# Substitutions in a minibinder against a DUF4303 protein

The target is a DUF4303 domain-containing protein from Lachnospiraceae.

Target sequence: MEQFFLGLQPDIEKAVRHAMEKIRREIGKEHIYSAALVTDSDCITLFLAVNTEEALAKRDKADRTPERLAELQKYWPKELVDQVADGSFSLSRYVPDEWDYSDGTDSELNQISNQLYDQEATLSDADDDIYDEVHEQFQTWTGFFNG

Starting binder: SLPDPFEVDGEEWVILSAIEDPDGDALVRARNKKKKDKYLVVIKANGKYFPQKAGSVAFPIPTEQLNDLLQ

A model of the two together, with the target as the first chain:
Amino acid sequence: MEQFFLGLQPDIEKAVRHAMEKIRREIGKEHIYSAALVTDSDCITLFLAVNTEEALAKRDKADRTPERLAELQKYWPKELVDQVADGSFSLSRYVPDEWDYSDGTDSELNQISNQLYDQEATLSDADDDIYDEVHEQFQTWTGFFNG
Amino acid sequence: SLPDPFEVDGEEWVILSAIEDPDGDALVRARNKKKKDKYLVVIKANGKYFPQKAGSVAFPIPTEQLNDLLQ
């Protein structure tokens, strides 16, 4: 397993920088406020998701229509729906799955996940602990939970 | 709506985010209360919650690191 992860951190760093360079060309003058590494529980995919204040504003505006708010009220507490309506809570701001920009399936990040997935399937036939270790590598790179 | 935390398969999950799509279905993302690196997506359809075995797992990039990427 240790050889399996050798060079992963610098490979992720390089892939993220290249992905961001490509995504920035698409974004143009829009203002990036957040980015995230996104994967799944089985580590089948890995991609960079990016969002901008301009893209967010369009999503938030769509979420404040009367029709959308009425739909939210069917399943969500009134306080949350009121917060969406007055703009104090966003359904998209910190939810990378809702963001408008990401790298493509031919990216270096996706190549990393494909390689890890092929090796994980070989190494973890009887044990799913390998997926936790892969997630830990992605989390460590971001530093999100580094204490 | 789901309680916070909620229970699936004998484990407790803390809600991180919740979204409803225009068709009235909902998507809830949660983290395992004890296993901080485990995530779950729950889909609501027809008034019932259906946990998914696989879902999106996101690792936000901290502001300082993001600023370095944008230089």

All structures and outcomes here are predicted by a model, not measured in an experiment.

## 1. P22D and F59L

With P22D in a binder loop and F59L in strand 6, predicted binding is weaker, and no reliable pose emerges. P22 has no lasting contact, whereas F59 pairs its backbone with target L37 and rests against target H135, F138, Q139 and T142. Leucine may fill that space poorly, though losing the rigid proline could also matter. Neither substitution is kept.

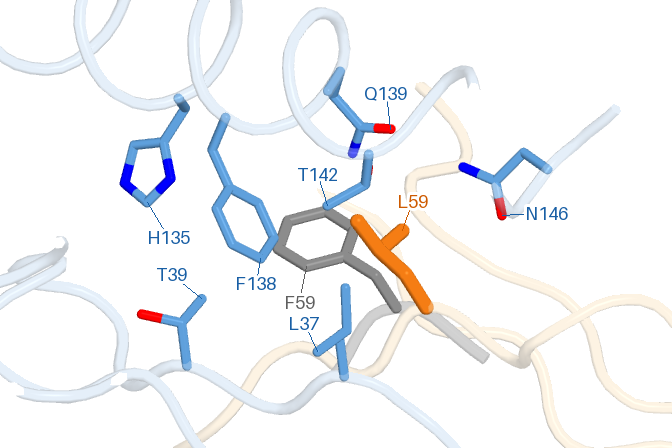
F59L near target L37, H135, F138, Q139 and T142, with the old side chain gray, the new one orange and target residues blue. The close-ups each come from a single predicted structure, whose polar contacts are dashed; the discussion ignores those that don't recur across predictions.

## 2. G55D

G55D, in the loop before strand 6, makes predicted binding stronger. Glycine only grazes target D40, while aspartate forms a backbone hydrogen bond with target S41. The binder shifts, bringing its I19 against target Y94 and its D25 against target F89. A less flexible loop may favor this placement. This variant becomes the working design.

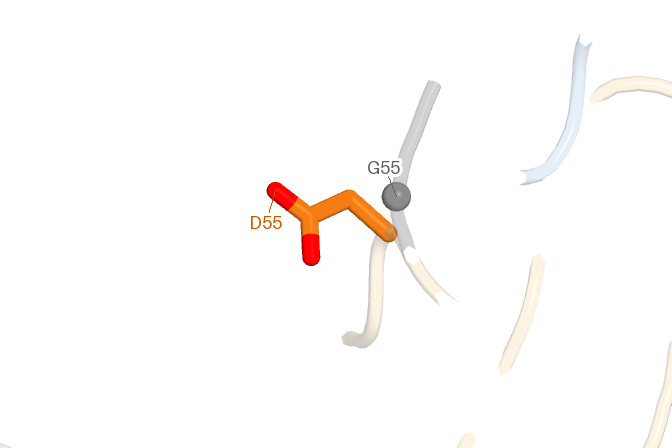
G55D, with no target residue near enough to draw.

## 3. S56K

Predicted binding is stronger with S56K in strand 6. Serine's hydrogen bond to target D97 gives way to lysine lying against that residue. A long, positive side chain plausibly suits this acidic neighbor, although no salt bridge appears. K56 is carried forward.

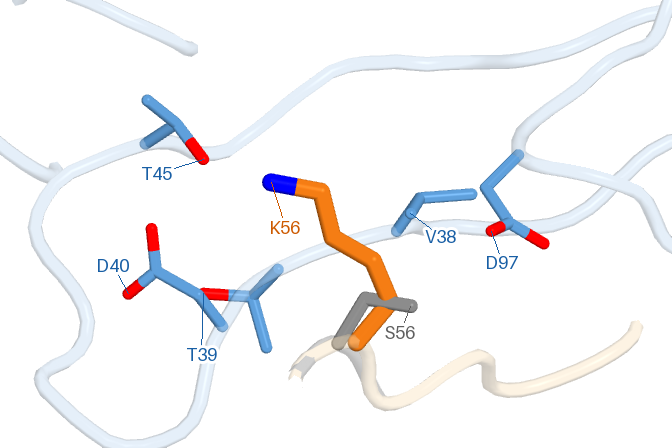
S56K with target V38, T39, D40, T45 and D97.

## 4. K48R and I61T

Combining K48R in strand 5 with I61T just after strand 6 gives much weaker predicted binding and no dependable pose. Binder K48 forms a salt bridge with target E79, and binder I61 bonds to the backbone of target A35 while touching A35 and W141. Arginine keeps the charge, so the smaller, polar threonine is the likelier culprit, but neither is tested alone. Both are dropped.

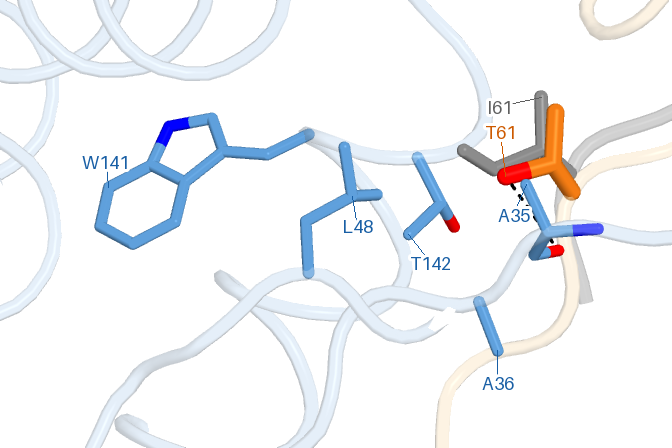
I61T with target A35, A36, L48, W141 and T142.

## 5. F59Y

F59Y in strand 6 leaves predicted binding much weaker. Tyrosine retains the backbone bond to target L37 and most of the ring's packing, and hydrogen-bonds to target H135. Elsewhere, contacts with target Y94, P96 and D132 disappear as others form. The local contacts do not explain so large a drop. The working design keeps F59.

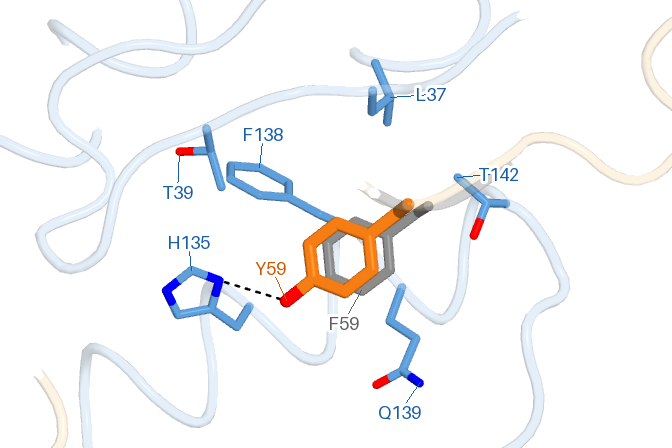
F59Y with target L37, T39, H135, F138, Q139 and T142.

## 6. F50Y

In strand 5, F50Y results in much weaker predicted binding. Phenylalanine lies against target P77, E79 and L80, but tyrosine finds no stable partner. The binder moves, and its I19 leaves target Y94 and P96. The added hydroxyl seems poorly accommodated in this particular sequence, and the variant is set aside.

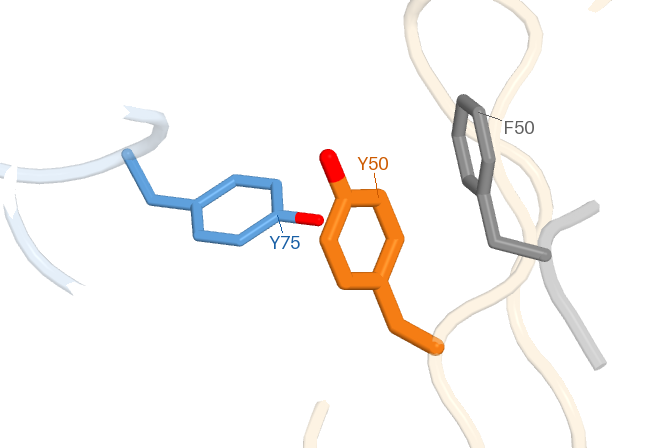
F50Y near target Y75, with the old binder overlaid on the new pose.

## 7. R29K and F50M

Predicted binding is much weaker when R29K in strand 3 accompanies F50M. Lysine fails to keep arginine's salt bridge with target D97. As the pose shifts, methionine trades target P77, E79 and L80 for target F89. A flexible chain may replace the flat ring poorly, though the two effects cannot be separated. The working design is unchanged.

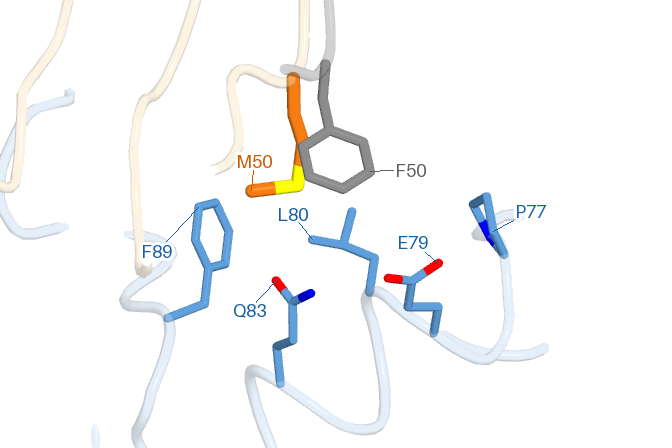
F50M with target P77, E79, L80, Q83 and F89.

## 8. R29E, D55E and L70K

Together, R29E, the loop substitution D55E and L70K in the binder's helix yield stronger predicted binding. E29 gives up the salt bridge to target D97, so that bridge appears dispensable. Position 55 only brushes the target, both before and after. K70 loses leucine's packing on target M20 and R24, but keeps its backbone bond to R24 and adds a hydrogen bond to the backbone of target I32. No single substitution can be credited, and all three are adopted.

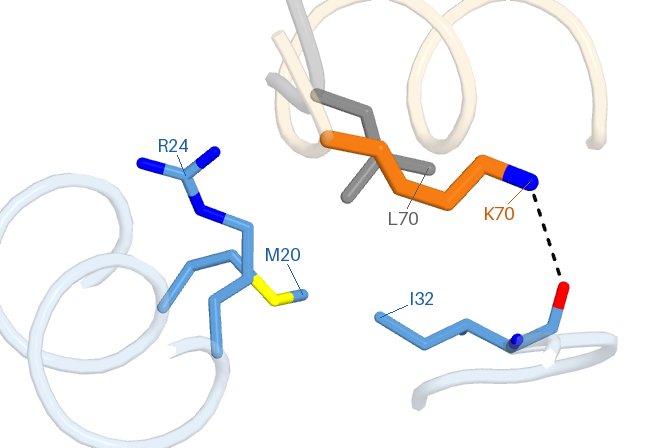
L70K with target M20, R24 and I32.

## 9. E29W and E55D

The pair E29W and E55D gives stronger predicted binding. Where E29 has no steady partner, tryptophan reaches target P96, and aromatic rings often sit well against proline. D55 forms a backbone bond with target S41 that E55 lacks, and binder Y39 moves its hydrogen bond from target D40 to S41. Either substitution could be responsible, and both enter the working design.

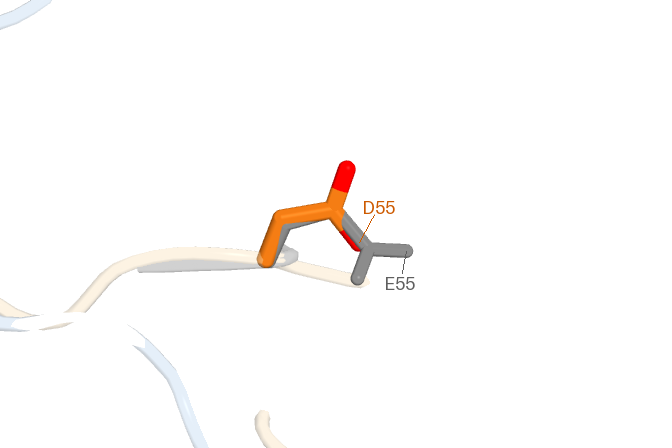
E55D, with no target residue within drawing range.

## 10. I15L, A58M and F59R

With I15L in strand 2 and A58M and F59R in strand 6, predicted binding is much weaker, and the model cannot place the binder with confidence. The original residues all touch the target: I15 at F144, A58 at P96, and F59 at H135, F138 and Q139. Methionine may crowd alanine's spot, and arginine brings charge to an aromatic patch, but the cause is not isolated. None is retained.

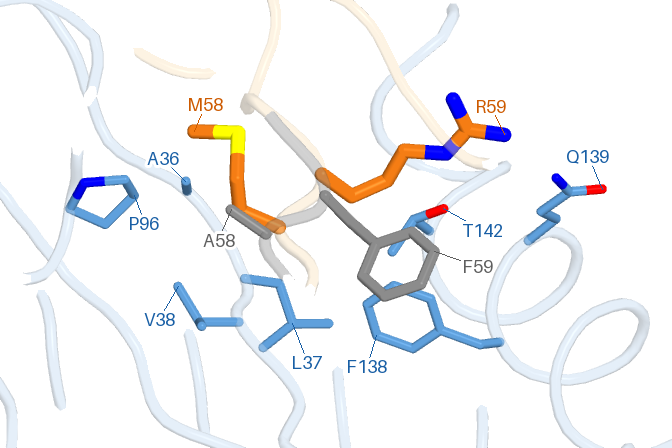
F59R and A58M with target A36, L37, V38, P96, F138, Q139 and T142.

## 11. F50L and Q52N

F50L and Q52N, both in strand 5, make predicted binding much weaker. L50 loses the ring's contacts with target P77, E79 and L80. N52 loses glutamine's hydrogen bond to the backbone of target Y75 and its packing on target W76. The smaller side chains may simply fall short of this surface. Both are discarded.

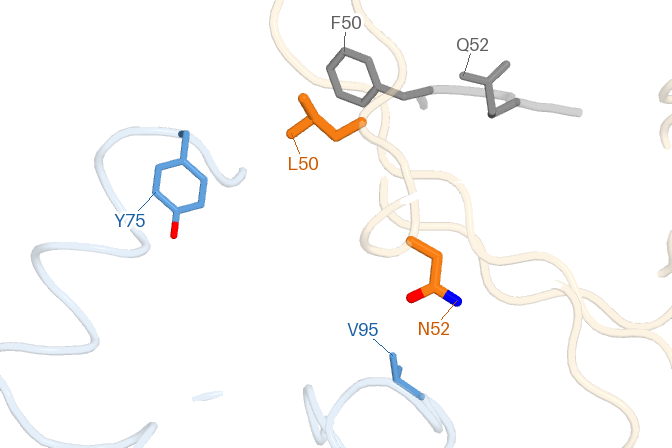
F50L and Q52N with target Y75 and V95, the old binder superimposed on the new pose.

## 12. K56I

Much weaker predicted binding follows K56I in strand 6, and no trustworthy pose remains. In the working design, K56 lies against target V38 and F47. Isoleucine is hydrophobic enough for those partners, but its branched, uncharged side chain may fit badly so near target D97. Lysine stays.

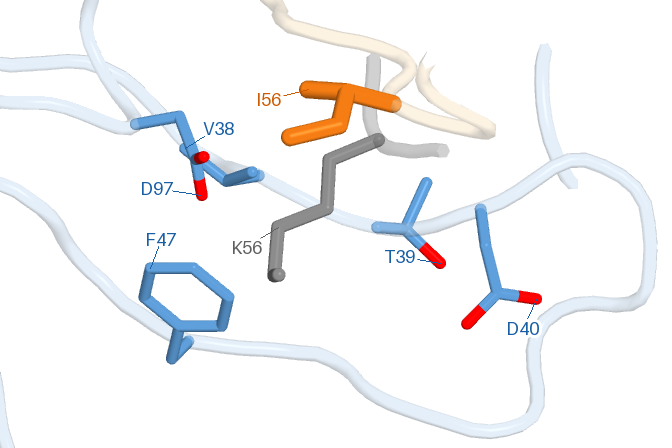
K56I with target V38, T39, D40, F47 and D97.

## 13. A26S

A26S in strand 3 leaves predicted binding essentially unchanged. Alanine has no regular contact, and serine merely skims target Y94, which binder I19 now also touches. The position seems peripheral, and the working design keeps alanine.

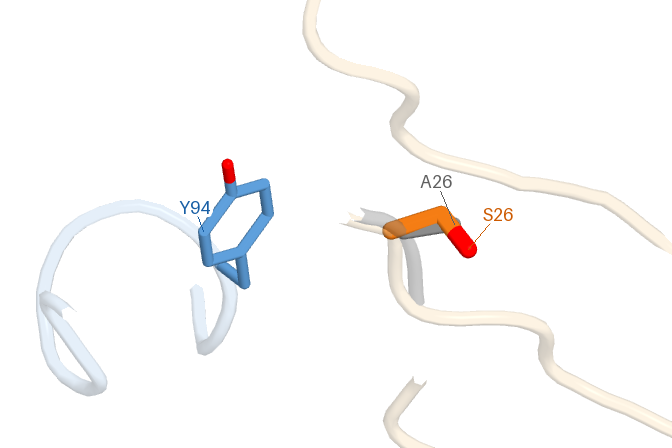
A26S beside target Y94.

## 14. W29F, F59Y and D68K

Predicted binding is about the same with W29F, F59Y and the helix substitution D68K. F29 no longer reaches target P96, and Y59 again hydrogen-bonds to target H135. K68 gives up aspartate's salt bridge with target R17 but also removes a like-charge pairing with target E13. Gains and losses may cancel, or the cost of F59Y in variant 5 may depend on the surrounding sequence. The variant is not adopted.

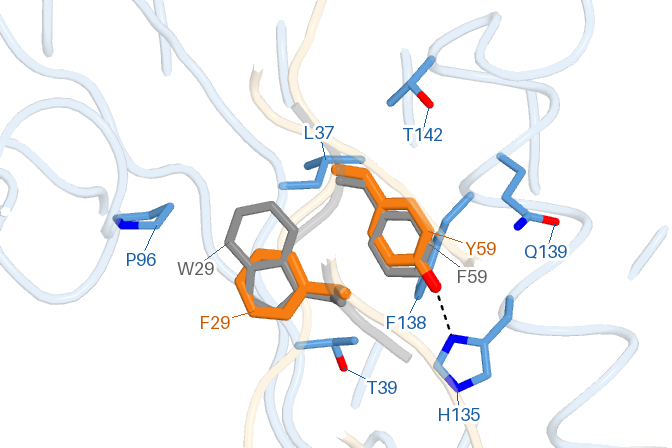
F59Y and W29F with target L37, T39, P96, H135, F138, Q139 and T142.

## 15. L27S and F50Y

L27S in strand 3, paired with F50Y, produces stronger predicted binding. S27 loses leucine's contact with target V95 but stays against target Y94 and hydrogen-bonds to its backbone. Y50 keeps phenylalanine's partners, adds target W76, and hydrogen-bonds to target E79 and Q83. Unlike in variant 6, the hydroxyl finds partners, perhaps because of S27 or the substitutions adopted in between. Both are carried forward.

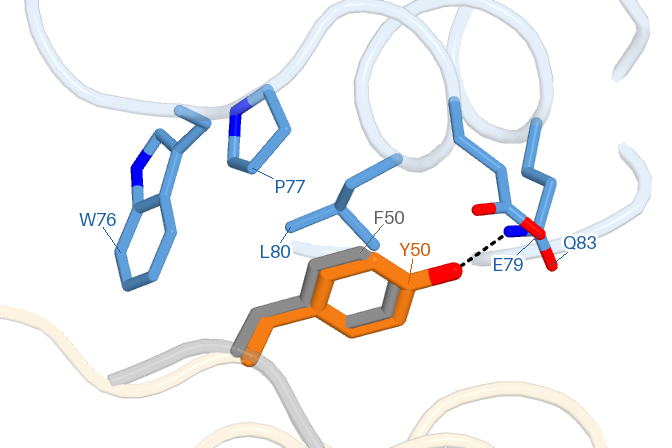
F50Y with target W76, P77, E79, L80 and Q83.

## 16. D4A and S17A

With D4A in the N-terminal loop and S17A in strand 2, predicted binding is weaker. Position 4 loses a faint contact with target N146, while position 17 grazes target F144 either way. These small changes do not account for the result, and neither substitution is kept.

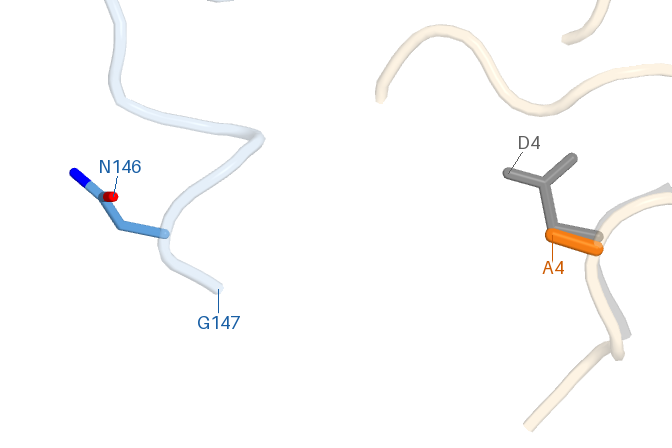
D4A near target N146 and G147.

## The final design and what the target favors

Variant 15 is the best overall, with much stronger predicted binding than the starting binder. It carries L27S, R29W, F50Y, G55D, S56K and L70K.

Final binder: SLPDPFEVDGEEWVILSAIEDPDGDASVWARNKKKKDKYLVVIKANGKYYPQKADKVAFPIPTEQLNDLKQ

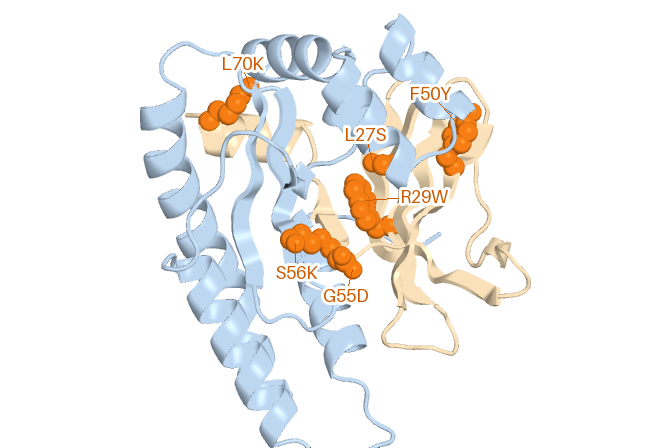
The final complex, with the target pale blue, the binder pale orange and side chains that differ from the start as orange spheres.

The predictions favor a binder that pairs its backbone along the target's strand, with D55, V57, F59 and I61 bonded to target S41, T39, L37 and A35. Along this stretch they favor aspartate at 55, lysine at 56 and phenylalanine at 59. A small residue at 58 and a hydrophobic one at 61 look safest, though these are changed only in combination.

Binder position 50 appears to need an aromatic ring against target P77, E79 and L80, flanked by K48 and Q52. On the target's Y94 and P96 surface, the favored design places I19, a hydrogen-bonding S27 and a broad W29. Its helix sets L66 and L69 against hydrophobic target residues, while K70 bonds to the backbone of target I32.

The predictions argue against isoleucine at 56 and against combinations that remove the ring at 50 or 59. Tyrosine at either position calls for care, because its outcome varies with the rest of the binder.